Scientist: The target is a GNAT family acetyltransferase from Candidatus Rhodobacter lobularis: MRVTGAVGRPTGLCVVKGAELEQLYVDARARRQGVARELCKDAEARIREAGHALAFLACAIGNSRARAFYEAQGWALAGNKEVLLETAEVPFPLTVWRFEKPL

The starting nanobody, numbered sequentially along its chain, is: QVQLVESGGGLVQAGDSLRLSCAASGRTSSIDVVAWFRQAPGKEREFVAAIMWLDGVAYYADSVRGRFTISKDNAKNTVNLRMNSLKSEDTAIYYCAAVDDFGGIYIFLEEYYDYWGQGTQVTVSS

Predicted complex (target, then binder):
């Protein structure tokens, strides 16, 4: 996991699990352009260093800004996938876009 | 930089319909997702529905699917929640929430959202 910002008040969060960029979050109050790009680049490097040739991620369908961002970073839409998101109480099913990037 | 104001709450009878509105102002062009959450007395705040600001794709909690409809009015920068077939269990304070930039896929978690309205009370009597 990678974070940016002050201790206790991070401006960005990036979680990698295996070959997956599992979570990328940038605090809307952060004014640093490129925080998301730097976190994404770091995640790709960590996935490559772990020995994976293909990175993947999930993005909510209809989130066109996220889609445009990932495409600009060289990720390609590979299709739709239904995932089951973990919660504290009840799993939440969500149909998402799957993106992939050869590393 | 985004302000949200909810309206449309009130007291209604079970089976009635009600329409909530969430007016967004400020830097609204950067919004990615708008959602409604609700908090019933003595319970934690829970996800109701979300809409992707640009493309209008909507998501619903199972408890409201088929009864509630979330929509966006682009001309007014307003997100609406039309609630049909209301039940006493729908009684809650309803909150509008928004996030801009790179939202993840955890749209049902309140921690995902950076901007919040003050809430509007919906009371459904039997």
């Amino acid at each position: 996991m990678r974070v940016t910002g002050a201790v206790g008040r991070p401006t960005g969060l990036c979680v990698v699990k295996g070959a997956e960029l599992e979570q990328l979050y940038v605090d809307a109050r952060a004014r640093r352009q490129g925080v998301a790009r730097e976190l994404c680049k770091d995640a790709e490097a960590r996935i490559r260093e772990a020995g994976h040739a293909l990175a993947f991620l999930a993005c909510a369908i209809g989130n066109s800004r996220a889609r445009a961002f990932y495409e600009a970073q060289g990720w390609a839409l590979a299709g739709n996938k239904e995932v089951l998101l973990e919660t504290a109480e009840v799993p939440f099913p969500l149909t998402v876009w799957r993106f992939e990037k050869p590393l | 930089q985004v302000q949200l104001v909810e309206s449309g709450g009130g007291l209604v009878q079970a089976g009635d319909s009600l329409r909530l509105s969430c007016a967004a102002s400020g830097r609204t062009s950067s919004i990615d997702v708008v959602a409604w959450f609700r908090q019933a007395p003595g319970k934690e705040r829970e996800f109701v529905a979300a809409i992707m600001w640009l493309d209008g794709v909507a998501y619903y909690a199972d408890s409201v699917r088929g009864r509630f409809t979330i929509s966006k009015d682009n001309a007014k920068n307003t997100v609406n929640l039309r609630m049909n077939s209301l039940k006493s269990e729908d009684t809650a304070i309803y909150y509008c929430a928004a996030v801009d930039d790179f939202g993840g896929i955890y749209i049902f978690l309140e921690e995902y959202y950076d901007y919040w309205g003050q809430g509007t009370q919906v009371t459904v009597s039997s």

Colleague: All structures and binding effects here are computed estimates that only experiments could confirm.

Scientist: What would you expect D55N, in the binder's CDR2, to do to binding?

Colleague: Probably weaken it, by prediction. D55 lies against target G62 and hydrogen-bonds to target S64, while the mutant has no reliable pose. Asparagine is about the same size, so aspartate's charge or its stronger hydrogen bond may matter.

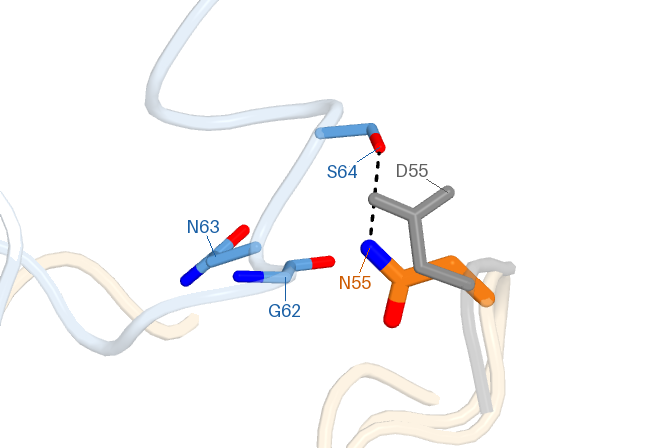
D55N, with the old side chain gray, the new one orange, and target G62, N63 and S64 blue. Dashes in these pictures mark polar contacts in a single prediction; the description keeps to bonds found in a majority of the models.

Scientist: Does Y106L in CDR3 improve the fit?

Colleague: No, predicted binding worsens. Y106 rests on L85 in a target strand. Leucine could in principle suit that greasy neighbour, but the mutant cannot be placed with confidence, so the cause is unclear.

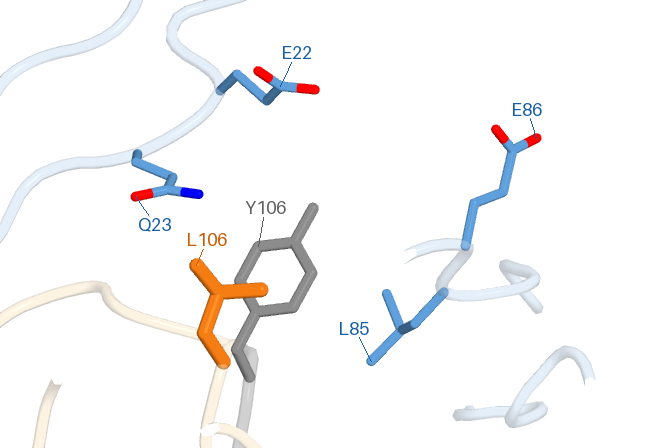
Y106L beside target E22, Q23, L85 and E86.

Scientist: Which way does affinity move with D32Y in CDR1 and F102I in CDR3?

Colleague: Downward, by prediction. D32 forms a salt bridge with target R65, and F102 nestles against target V26, A36 and F69. The mutant's position is uncertain, and losing either the charge or the F102 ring could be responsible.

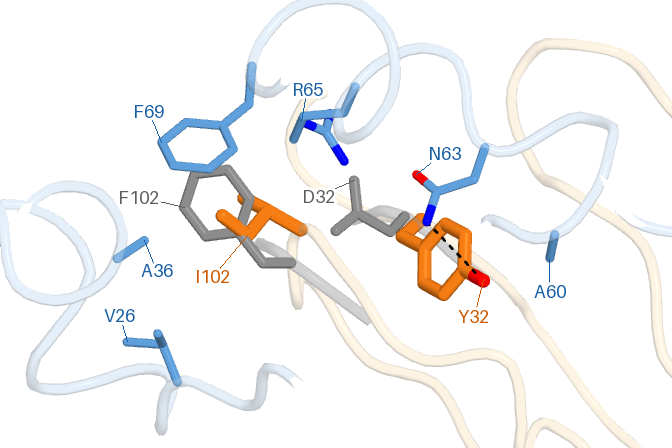
F102I and D32Y with target V26, A36, R65 and F69.

Scientist: What should I expect from I105W with D114V, both in CDR3?

Colleague: Weaker predicted binding. I105 contacts target A58, C59, A60 and L85, whereas D114 only grazes target Y25. Tryptophan may be too bulky at 105, but no dependable pose emerges, and the two effects cannot be separated.

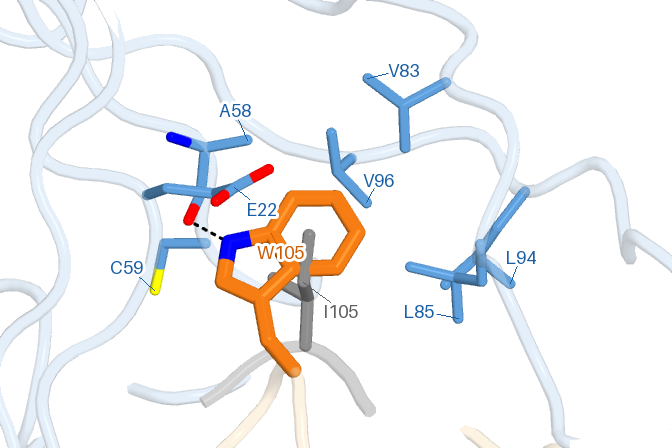
I105W among target A58, C59, L85 and V96.

Scientist: Do Y59V in CDR2 and F108M in CDR3 improve complementarity?

Colleague: No, modelled binding worsens. Y59 hydrogen-bonds to the backbone of target I61 and leans on target L94, while F108 meets target L85, T87 and F92. Valine has no hydroxyl for that bond, and methionine is more flexible than a ring. With the new contacts unresolved, either could matter.

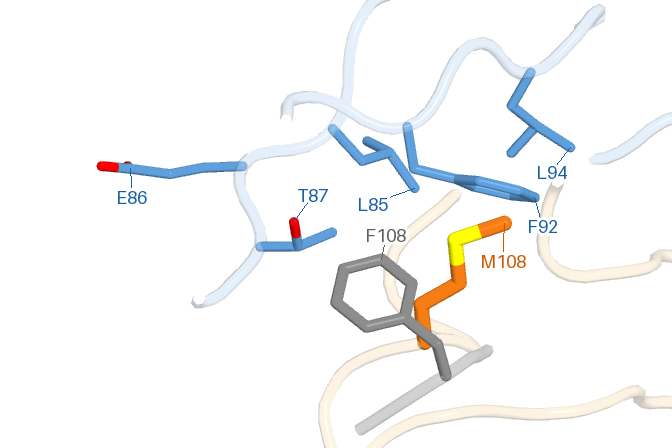
F108M near target L85, T87, F92 and L94.

Scientist: Where does affinity go with F108P alone?

Colleague: Down, in the prediction, with no clear binding geometry. Proline probably cannot reach across target L85, T87 and F92 as phenylalanine does, and it may also distort the CDR3 backbone.

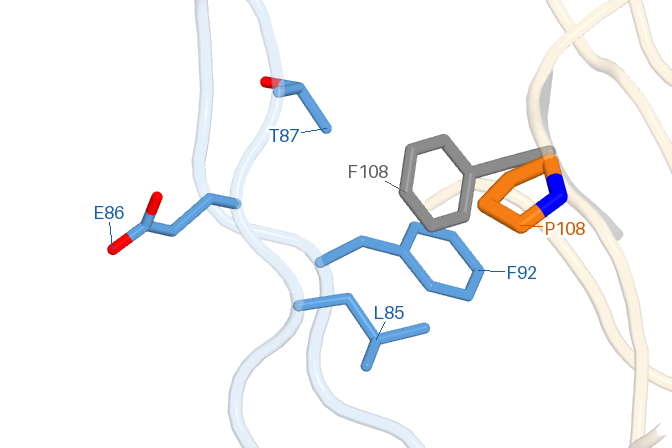
F108P laid onto the parent's pose, with target L85, T87 and F92.

Scientist: What would V57M in CDR2 and G104F in CDR3 do?

Colleague: They are expected to weaken binding. V57 touches I61 and G62 in a target loop, and G104 just brushes target A60. Both replacements are larger, so crowding is plausible, though there is no trustworthy pose to show it.

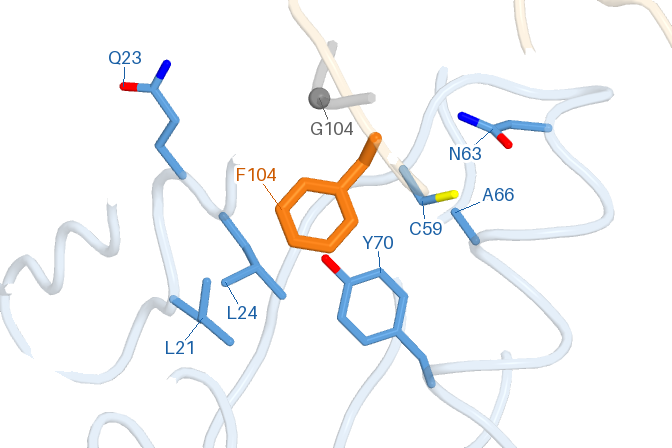
G104F laid onto the parent's pose, with target Q23, L24, C59 and Y70.

Scientist: Do G103S and I105E in CDR3 make a better match?

Colleague: No, computed binding worsens. G103 skims target N63, and I105 occupies the largely nonpolar patch around target A58 and L85. Burying a charge there could be costly, but the mutant's placement is doubtful and the serine may contribute too.

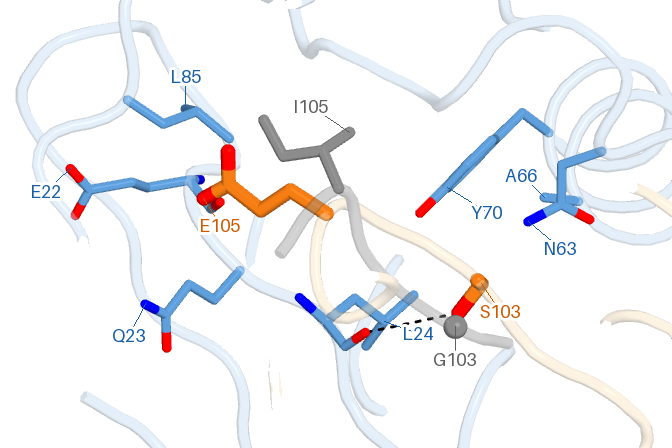
I105E and G103S with target L24, N63, Y70 and L85.

Scientist: Which direction does affinity take with Y106R?

Colleague: It is predicted to stay about level, so the parent sequence is still the starting one. Arginine gives up the packing against target L85 and lightly touches target E22 and Q23. That packing seems dispensable, which leaves the leucine result unexplained.

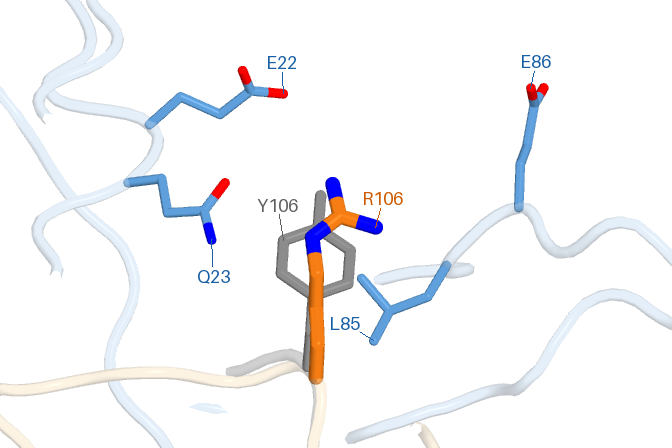
Y106R beside target E22, Q23, L85 and E86.

Scientist: What do you expect of F102D?

Colleague: Weaker binding is predicted. It puts a small, charged side chain where a ring meets the target's hydrophobic V26, A36 and F69. No convincing pose results, but that surface would presumably offer little in return for stripping water from a carboxylate.

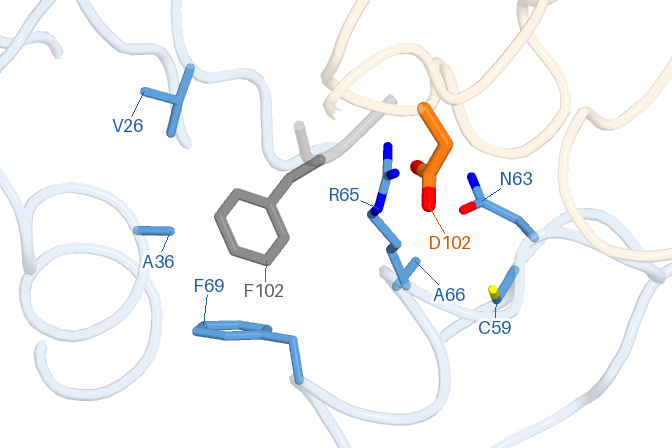
F102D laid onto the parent's pose, with target V26, A36, R65 and F69.

Scientist: Does L54E in CDR2 improve the interface?

Colleague: No, modelled binding worsens. L54 sits against S64 in a target helix. Glutamate may cover that spot less well, but its position is unresolved, and the old contact explains little.

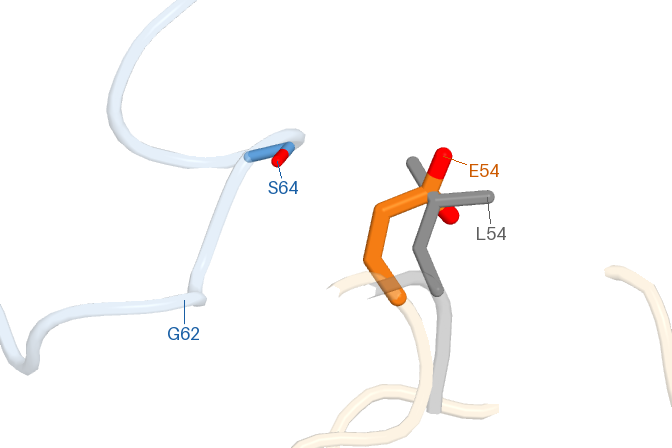
L54E next to target G62 and S64.

Scientist: Which way does affinity move with G103F?

Colleague: Sharply upward in the prediction, and this mutant becomes the parent sequence. Where glycine hardly reaches target N63, phenylalanine packs against the target's strand residue L24 and helical residues A36, F69 and Y70. It seems to fill a hydrophobic pocket, with aromatic partners for its ring. Elsewhere, binder Y112 gains a hydrogen bond to target Q23 and binder D114 a salt bridge with target R31, so part of the benefit may come from CDR3 settling differently.

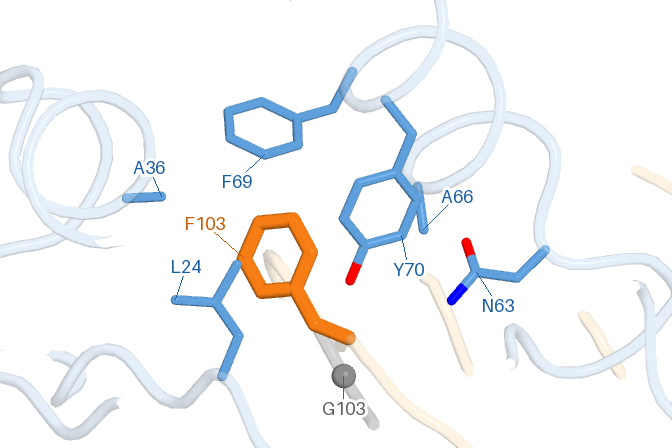
G103F among target L24, A36, F69 and Y70.

Scientist: On that parent, what would I107F with F108I in CDR3 do?

Colleague: They are expected to strengthen binding, and both enter the parent sequence. I107 only grazes target A60, whereas F107 lies against target A60 and L94. I108 keeps the contacts with target L85 and F92. Binder D32 also gains packing with target N63, and binder M52 with target A60. The ring at 107 may cover more nonpolar surface, but neither mutation appears alone, so the credit belongs to the pair.

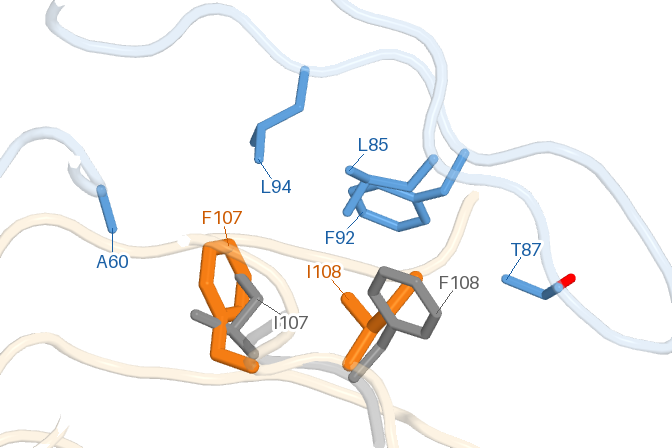
F108I and I107F with target A60, L85, F92 and L94.

Scientist: Do F103E and Y106R improve complementarity?

Colleague: No, predicted binding worsens. E103 keeps target L24, touches Y70 and forms a salt bridge with R65, but loses A36 and F69. R106 pairs with target E22 and packs against Q23 and L85. Other contacts shift too: binder V57, Y59 and I105 gain some, while binder D32 and M52 lose target N63. The new salt bridges apparently cannot replace a buried ring. Y106R being neutral on the earlier parent points toward F103E, without proving it.

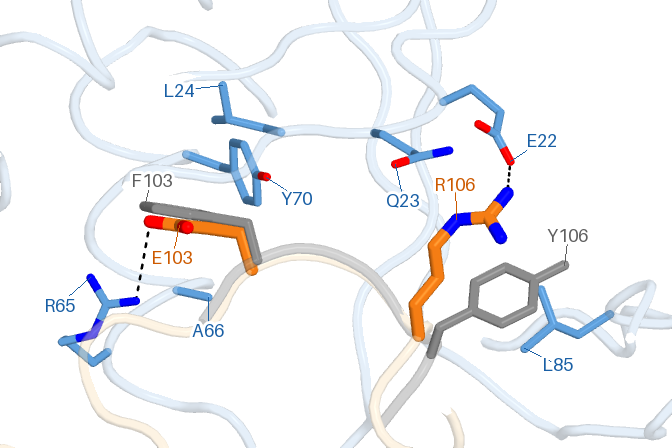
F103E and Y106R with target E22, L24, R65, Y70 and L85.

Scientist: Where does affinity go with D100E and D101E in CDR3?

Colleague: Essentially nowhere, as computed, so neither is kept. Position 100 retains its backbone hydrogen bond to target R31 but loses the salt bridge. Position 101 still lies against target R31 and R65, trading salt bridges with R32 and R65 for a hydrogen bond to the R32 backbone. These exact pairings seem unnecessary, perhaps because negative charge remains near the arginines.

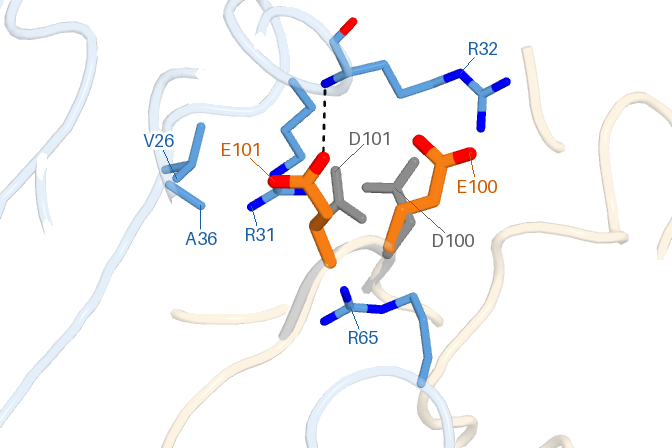
D101E and D100E with target R31, R32 and R65.

Scientist: What would D114W do, if anything?

Colleague: Little is expected to change, and the parent sequence stays. Tryptophan keeps contact with target A28 and adds D27, but the salt bridge to target R31 goes, as does binder D100's backbone hydrogen bond to it. Extra packing may offset the polar losses.

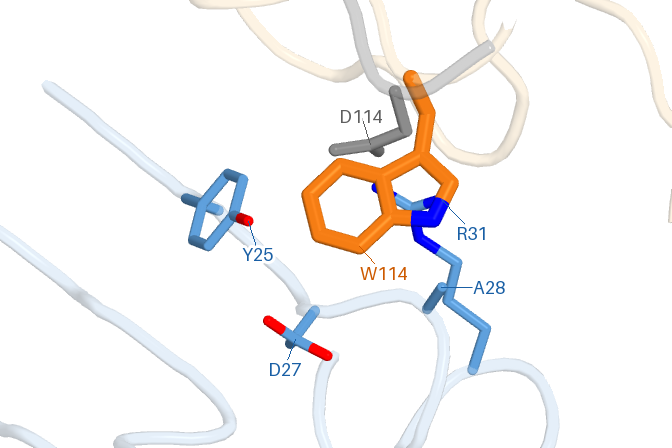
D114W near target Y25, D27, A28 and R31.

Scientist: Does S30G in CDR1 improve the fit?

Colleague: No, modelled binding is about the same, so serine stays. S30 just brushes target R32, and glycine brushes R32 and R65. Such faint contacts probably contribute little either way.

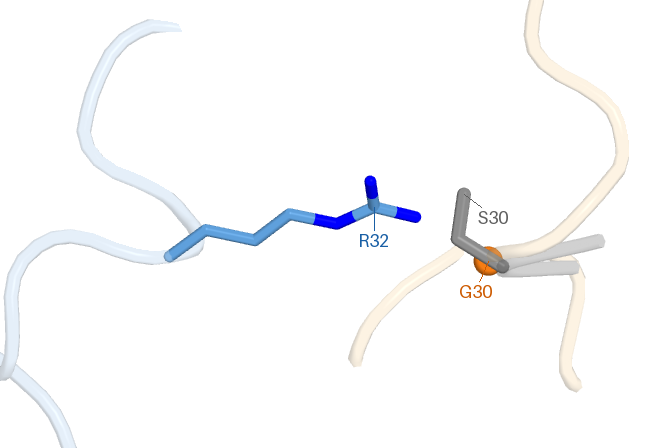
S30G beside target R32.

Scientist: Which direction does affinity move with D101E on its own?

Colleague: Predicted affinity stays roughly put, and the parent sequence keeps its aspartate. D101 lies against target R31 and R65 and forms salt bridges with target R32 and R65, whereas glutamate retains only the packing with R31. As in the double mutant, those bridges appear dispensable, perhaps because an acid nearby is enough.

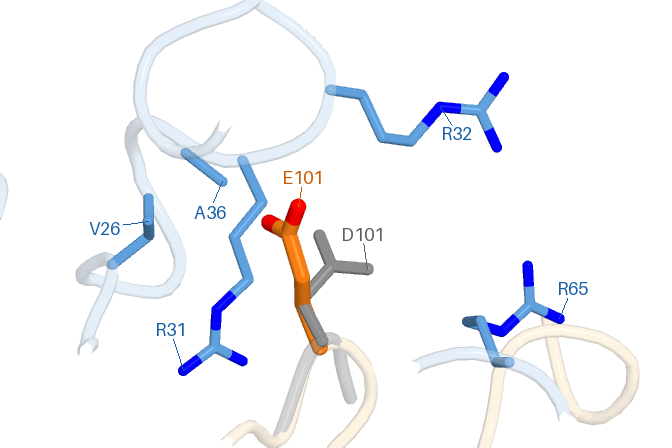
D101E with target V26, R31, R32, A36 and R65.

Scientist: What would you expect S29D in CDR1 to do to binding?

Colleague: Probably nothing, going by the prediction, and the mutation is not carried forward. In the starting design, the S29 backbone hydrogen-bonds to target R65, but on this parent neither serine nor aspartate holds a lasting contact. The added charge may be too far away to help.

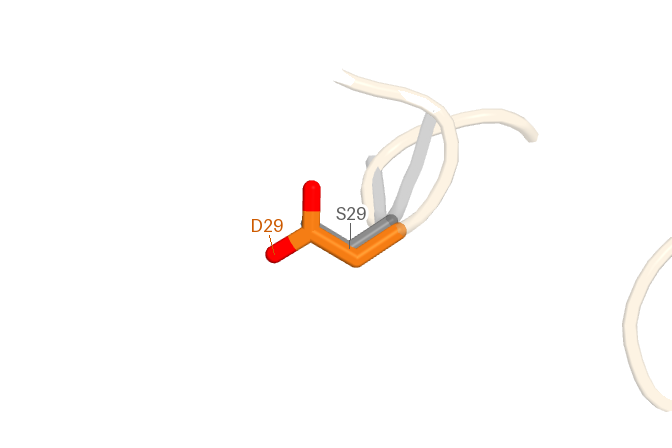
S29D, with no target residue close enough to be drawn.

Scientist: Which design comes out best overall?

Colleague: The one carrying G103F, I107F and F108I, which has a confidently modelled interface and is predicted to bind far better than the start: QVQLVESGGGLVQAGDSLRLSCAASGRTSSIDVVAWFRQAPGKEREFVAAIMWLDGVAYYADSVRGRFTISKDNAKNTVNLRMNSLKSEDTAIYYCAAVDDFFGIYFILEEYYDYWGQGTQVTVSS

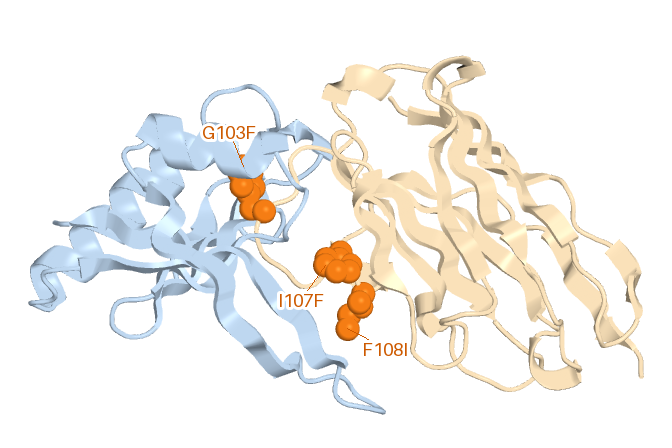
The final complex, with the target pale blue, the binder pale orange and the side chains that differ from the start as orange spheres.

Scientist: So what does this target want from a binder?

Colleague: The predictions favor a hydrophobic CDR3 core. The clearest preference is phenylalanine at 103, against target L24, A36 and F69. In the final design, binder F102, which meets A36 and F69 at the start, instead makes backbone hydrogen bonds to target N63 and R65. Binder I105, F107 and I108 spread nonpolar side chains over target A58, A60, L85, F92, L94 and V96, and framework F47 joins them at F92.

Around that core, they favor polar partners: binder D55 for target S64, Y59 for the I61 backbone, and Y112 for Q23. The binder's acidic D32, D100, D101 and D114 face target R31, R32 and R65, although several of those salt bridges can be traded at little predicted cost. Binder positions 29 and 30 tolerate the changes tried.

The predictions argue against aspartate at 102, proline at 108, asparagine at 55, glutamate at 54 and leucine at 106, each seen on the starting sequence. Paired mutations also caution against charge at 103 or 105. Overall, the predictions favor keeping the central patch nonpolar and the binder's acids at its edge, near the target's arginines.